Engineer: The target is thioredoxin from Clostridium.

Target sequence: MKVIDENNFENEAGKGLVLVDFFATWCGPCQRLTPVLEDIQGDFDGKVKFLKSDIDESRSLAKKFSVMSVPTMVVLKDGIPVDRMVGYMSPEDIKAKLQTHL

Starting binder: GVDIDEIIKYVNGDHPNFGAIAEIVKDYSLEERVELYRLAKKESPRLVGAIKSAYEMLPDQDEETLDYIFSQ

Co-folded model of the target and the binder:
């Protein structure tokens, strides 16, 4: 999954349906979530773009989306937030959430 | 004084909640924020990360003060 920051956010996440996983390297649950997202992203090829943002490397981007805990997944449609998932979630629950936006 | 055990509760679990930590520490003096940071360094890198994120959320916290705290 590509890691983004405030400098490339508009180019990477400005169009279409996008999931941004906000994480921190000190966050144990974030480390458990990464392989889950990597496993399911193929089910959404051409439908949902999966990106990551490190809250410690990109504080302005985390602030923009009011991220107050990690992990937080924000679902964007054409750069506008349409959904949010806070904390670790099972692959089934993440897929079900994403399907509601297709 | 500072109660690090209360802060630790917001770091344990499925989503470390640095927003809740910010709400607890927003009324801390500079001395209390330094003390909490020092205690966190003895405790774990995970707690240090969460506290740093919380302090950077605070509306009245300037960069010079953060640099001072995090140098302690």
């Amino acid at each position: 999954m590509k890691v983004i920051d405030e400098n490339n956010f508009e180019n990477e996440a400005g169009k279409g349906l996008v999931l941004v996983d906000f994480f921190a390297t000190w966050c144990g649950p974030c480390q458990r979530l990464t392989p889950v997202l990597e496993d399911i992203q193929g089910d959404f090829d051409g439908k949902v773009k999966f990106l990551k943002s490190d809250i410690d490397e990109s504080r302005s981007l985390a602030k923009k989306f009011s991220v107050m805990s990690v992990p937080t997944m924000v679902v964007l449609k054409d750069g506008i937030p349409v959904d949010r998932m806070v904390g670790y979630m099972s692959p089934e629950d993440i897929k079900a959430k994403l399907q509601t936006h297709l | 004084g500072v109660d690090i055990d209360e802060i630790i509760k917001y770091v344990n679990g499925d989503h470390p909640n640095f927003g809740a930590i910010a709400e607890i520490v927003k009324d801390y003096s500079l001395e209390e924020r330094v003390e909490l940071y020092r205690l966190a360094k003895k405790e774990s890198p995970r707690l240090v990360g969460a506290i740093k994120s919380a302090y950077e959320m605070l509306p009245d916290q300037d960069e010079e003060t953060l640099d001072y705290i995090f140098s302690q």

Analyst: All structures and binding effects here are computed predictions, not measurements.

Engineer: The first change is A50E, in binder helix 4. What is the net effect on binding?

Analyst: The starting design has no reliable pose, so Ala50's contacts are unknown. The prediction is a net loss. The variant cannot be placed confidently either, so no contact explains the result, and the starting design remains the parent.

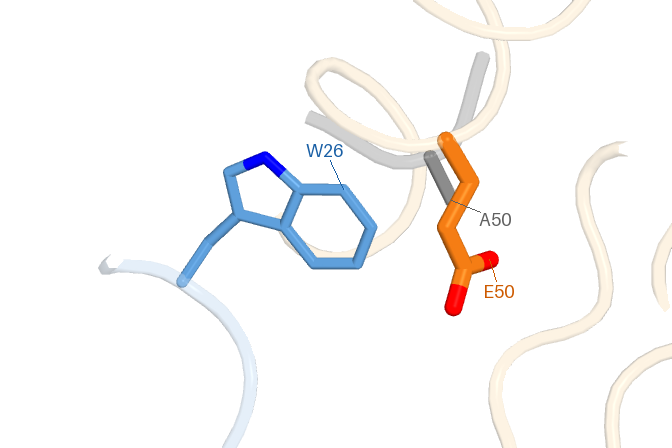
A50E near target Trp26, with the old side chain gray, the new one orange and the target blue. Dashes in these pictures mark polar contacts in a single prediction; the text counts only contacts that most of the models share.

Engineer: Does E56R, in the same helix, give better affinity than the parent has?

Analyst: Binder Glu56 likewise has no assignable contacts. Yes, predicted affinity is far better, and this becomes the parent. In a now credible pose, Arg56 forms a salt bridge with target Asp56 and lies against target Arg59, despite their like charges. Reversing the charge may turn repulsion from that aspartate into attraction.

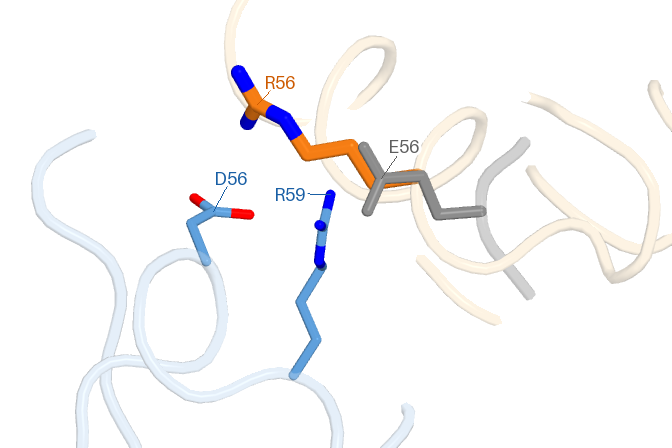
E56R with target Asp56 and Arg59.

Engineer: Binder loop residue Asn17 rests against target Ser69. Does N17F raise binding?

Analyst: It doesn't; it lowers predicted binding. Phe17 reaches target Met68 as well as Ser69, but binder Pro16 loses its packing against target Pro29 and Val70. The replacement may shift how the loop sits.

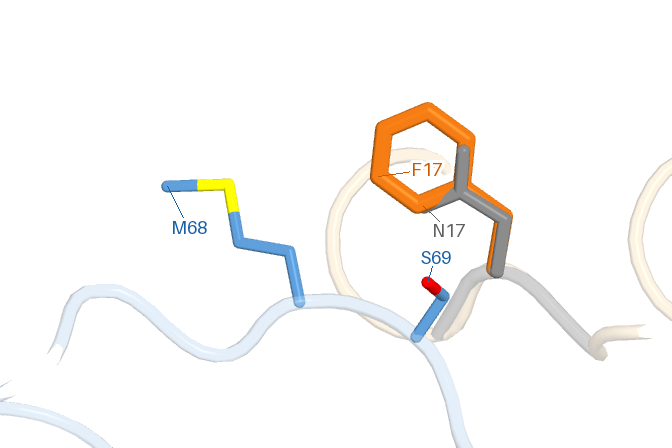
N17F with target Met68 and Ser69.

Engineer: Arg38, in binder helix 3, has no lasting contact with the target. What is the net effect of R38K?

Analyst: No net effect is predicted, so the parent stays. Lys38 also finds no steady partner, and keeping the same charge outside the interface probably alters little.

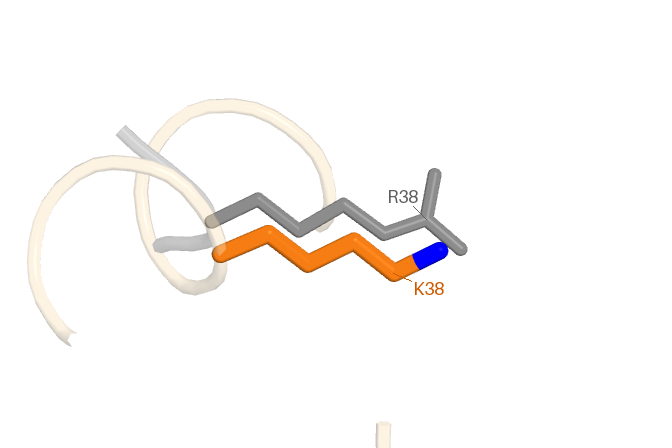
R38K, with no target residue near enough to draw.

Engineer: Binder loop residue Asp14 has a salt bridge to target Arg32 and a backbone-to-backbone hydrogen bond with target Tyr88. Does D14L improve affinity?

Analyst: No, modelled affinity is poorer. Both interactions disappear, and Leu14 only grazes target Pro29, Arg32, Val70, Pro71, Gly87 and Tyr88. Loose hydrophobic contact apparently cannot replace a charge pair that may also hold the backbone in place.

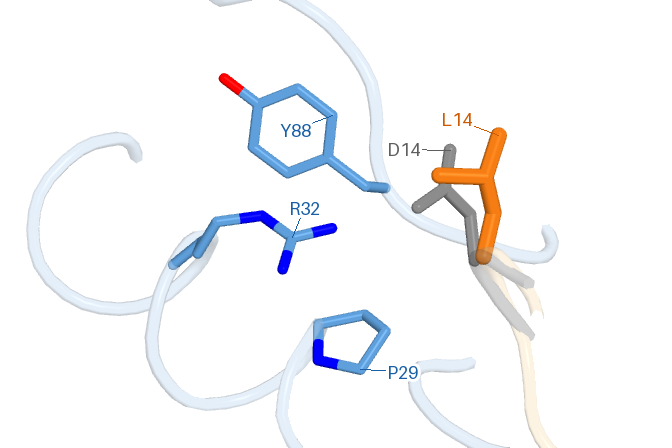
D14L with target Pro29, Arg32 and Tyr88.

Engineer: In binder helix 4, the Gly49 backbone hydrogen-bonds to target Trp26. Does G49M raise binding?

Analyst: It doesn't; computed binding falls sharply. Met49 packs against the tryptophan, but the hydrogen bond is gone. In this parent, making room for methionine may disturb the helix's close approach to the ring.

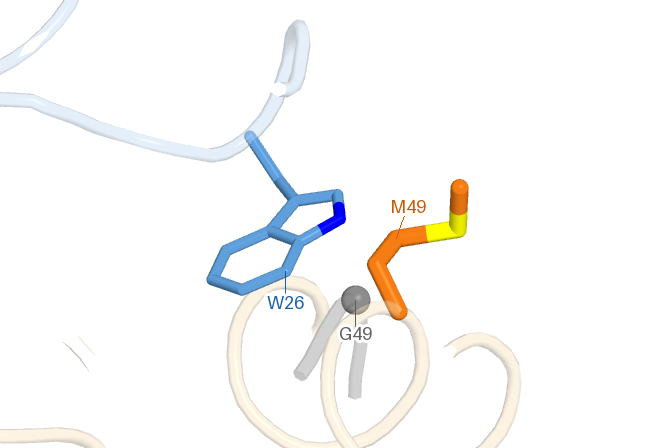
G49M with target Trp26.

Engineer: Binder loop residue Pro16 touches target Trp26, Pro29 and Val70, and shares a backbone hydrogen bond with that valine. What is the net effect of P16I?

Analyst: A large net gain in predicted binding, making this the parent. Ile16 keeps the backbone bond and packs against target Trp26 and Cys27. Binder Asn17 loses its packing with target Ser69, and binder Gly49 and Ser53 lose hydrogen bonds to target Trp26. A branched hydrophobic side chain may fit this nonpolar patch well enough to outweigh those losses.

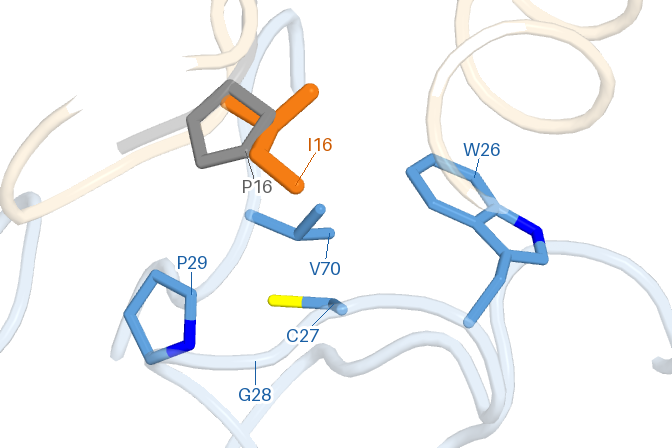
P16I with target Trp26, Cys27, Gly28, Pro29 and Val70.

Engineer: With binder Ile16 now against target Trp26 and Cys27, does I16Q give better affinity?

Analyst: No, predicted affinity is poorer. Gln16 keeps those contacts and the backbone bond, and adds packing with target Pro29 and Val70. Binder His15 and Asn17 also settle against target Ser69. Despite the extra contacts, placing a polar amide in a nonpolar patch probably costs too much in lost hydration.

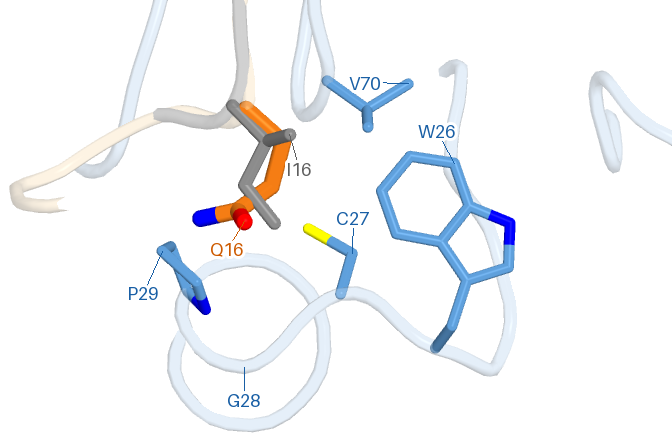
I16Q with target Trp26, Cys27, Gly28, Pro29 and Val70.

Engineer: In the parent, binder Asn17 just brushes target Met68 and Ser69. Does N17T raise binding?

Analyst: It doesn't; modelled binding is much lower. Thr17 packs against target Ser69 and binder Ser53 gains a hydrogen bond to target Asp56, but binder Asp14 stops packing against target Tyr88. Both threonine and phenylalanine cost contacts elsewhere in the loop, suggesting that asparagine supports its shape.

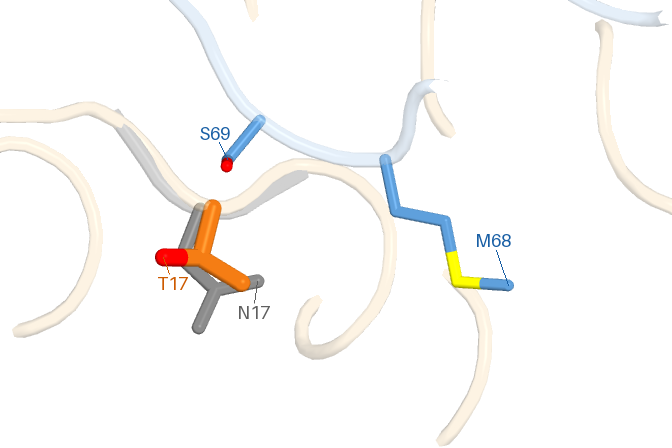
N17T with target Met68 and Ser69.

Engineer: Ser53, in binder helix 4, makes only faint contact with target Trp26, Ile55 and Asp56. What is the net effect of S53Q?

Analyst: Essentially none on predicted binding. Gln53 packs against target Ile55 and hydrogen-bonds to its backbone and to target Asp56. Binder Asn17 gains packing with target Ser69, while binder Asp14 loses it with target Tyr88. The new hydrogen bonds may merely replace bonds to water.

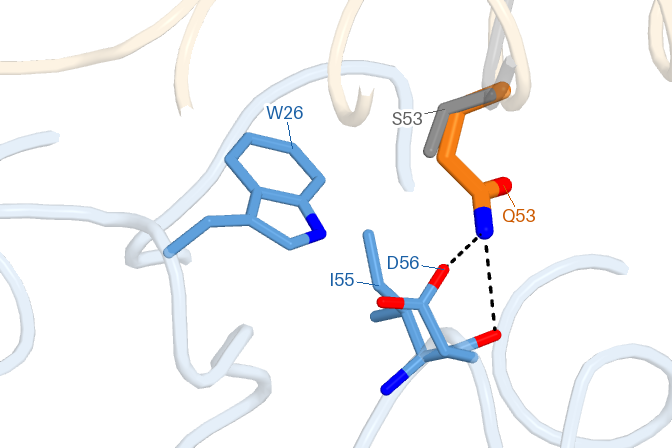
S53Q with target Trp26, Ile55 and Asp56.

Engineer: Starting from that same lightly engaged serine, does S53F give better affinity?

Analyst: No, computed affinity is about equal, so serine stays. Phe53 lies against target Ile55 and Arg59, but binder Glu63 loses its salt bridge to that arginine. The gain and loss may cancel.

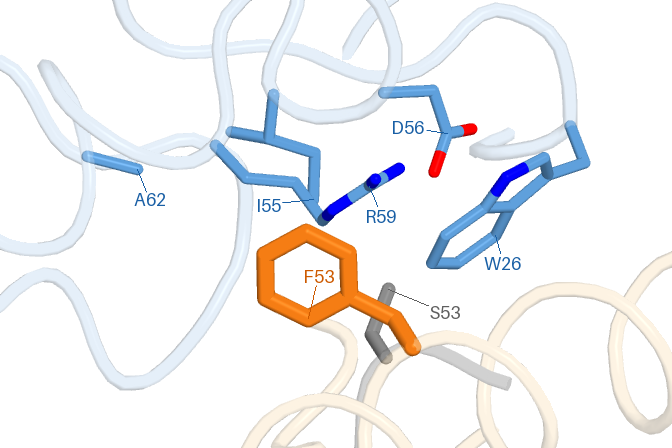
S53F with target Trp26, Ile55, Asp56, Arg59 and Ala62.

Engineer: Binder Ala50 sits against target Trp26 in this parent. Does A50T raise binding?

Analyst: It doesn't; binding is predicted to fall. Thr50 still meets the tryptophan and binder Asn17 gains packing with target Ser69, but the bridge from binder Glu63 to target Arg59 is lost. Since glutamate also fares worse here, the position probably suits a small, nonpolar, helix-favoring residue.

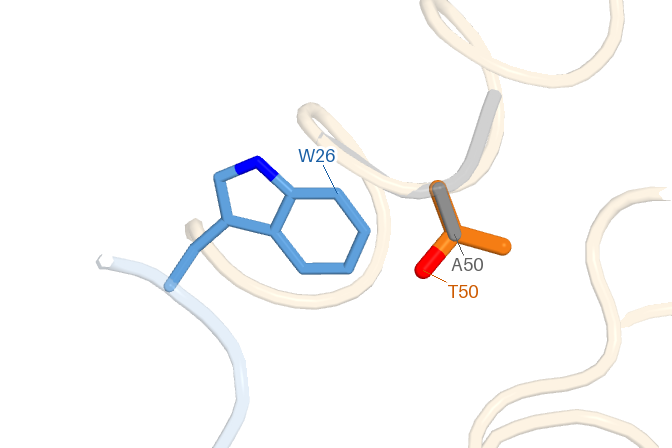
A50T with target Trp26.

Engineer: Arg46, in binder helix 4, skims target Trp26 and Gly28. What is the net effect of R46Q?

Analyst: A net gain in predicted binding, and this variant becomes the parent. Gln46 hydrogen-bonds to the backbone of target Gly28. The shorter, neutral side chain seems better placed to meet that backbone than the long, charged arginine.

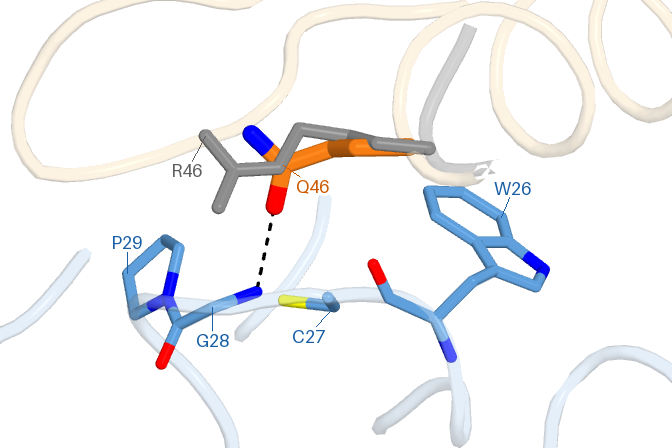
R46Q with target Trp26, Cys27, Gly28 and Pro29.

Engineer: Glu63, in binder helix 5, forms the salt bridge with target Arg59. Does E63P improve affinity?

Analyst: No, expected affinity is about equal, and the change is not kept. Pro63 has no persistent target contact. The bridge therefore seems to contribute little, which makes its loss a doubtful explanation for the S53F and A50T results.

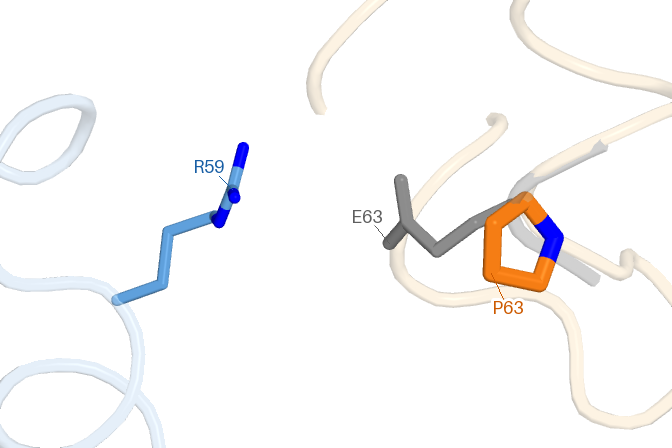
E63P with target Arg59.

Engineer: Binder Gly49 now only grazes target Trp26. Does G49E raise binding?

Analyst: It doesn't; predicted binding is flat, and glycine stays. Glu49 packs against the tryptophan, binder His15 gains a hydrogen bond to target Ser69, and binder Glu63 loses its salt bridge. A long side chain may be tolerable because this parent, unlike the parent of G49M, has no hydrogen bond to the tryptophan to lose here.

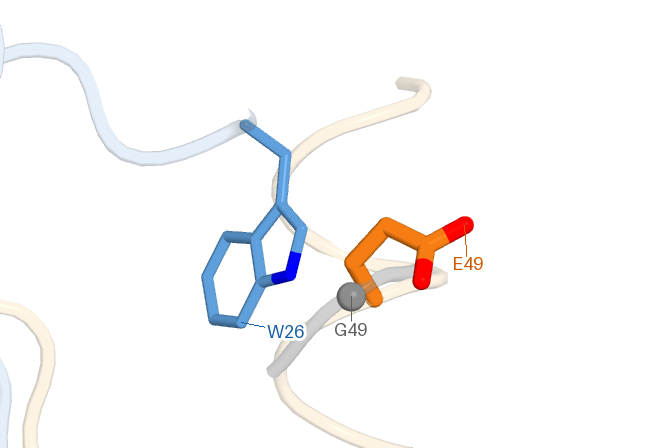
G49E with target Trp26.

Engineer: And what is the net effect of G49D, at that same glycine beside target Trp26?

Analyst: A net loss in modelled binding. Asp49 also packs against the ring, and binder Ser53 gains a hydrogen bond to target Asp56, so the contacts don't explain the drop. Compared with glutamate, aspartate favors helices less and holds its charge nearer the backbone, either of which could matter.

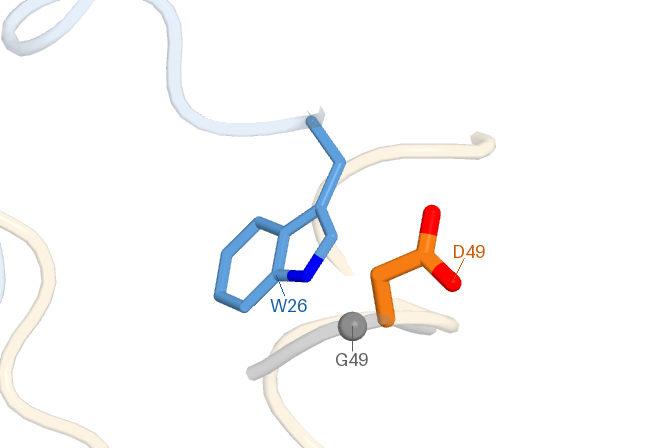
G49D with target Trp26.

Engineer: Which design is best overall?

Analyst: The one carrying P16I+R46Q+E56R. It has a confidently modelled interface and is predicted to bind far better than the starting design.

Final binder: GVDIDEIIKYVNGDHINFGAIAEIVKDYSLEERVELYRLAKKESPQLVGAIKSAYRMLPDQDEETLDYIFSQ

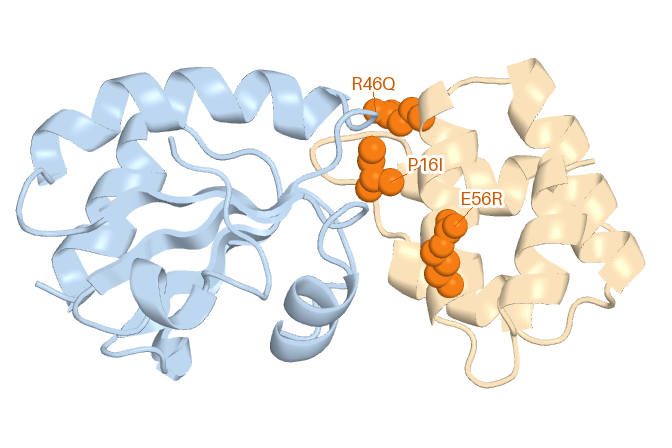
The final complex, with the target pale blue, the binder pale orange and the side chains changed by P16I+R46Q+E56R as orange spheres.

Engineer: What does this target want from a binder?

Analyst: The predictions favor a binder segment that pairs with the target's backbone while covering nearby nonpolar surface. Binder Asp14 makes a backbone hydrogen bond with target Tyr88, binder Ile16 with target Val70, and binder Phe18 and Gly19 with target Met68. The favored side chains are aspartate at binder position 14, facing target Arg32, hydrophobic isoleucine at 16, against target Trp26, Cys27 and Pro29, and asparagine at 17, probably for loop shape.

Further packing comes from binder His15 against target Val86 and Gly87, binder Phe18 against target Ile55 and Val67 through Val70, and binder Met57 against target Met68. No variant tests those positions.

Along binder helix 4, the predictions favor glutamine at 46 to reach the backbone of target Gly28, a small alanine at 50 against target Trp26, and arginine over glutamate at 56. In the final design that arginine still lies against target Arg59 but lacks the bridge to target Asp56, so charge pairing may be only part of its benefit.

The predictions argue against leucine at binder position 14, a polar amide at 16, phenylalanine or threonine at 17, and larger polar residues at 50. At 49, glutamate is tolerated, but methionine and aspartate each do worse than their glycine parent. The changes tried at 38, 53 and 63 make little difference, and extra contacts alone are a poor guide to better predicted binding.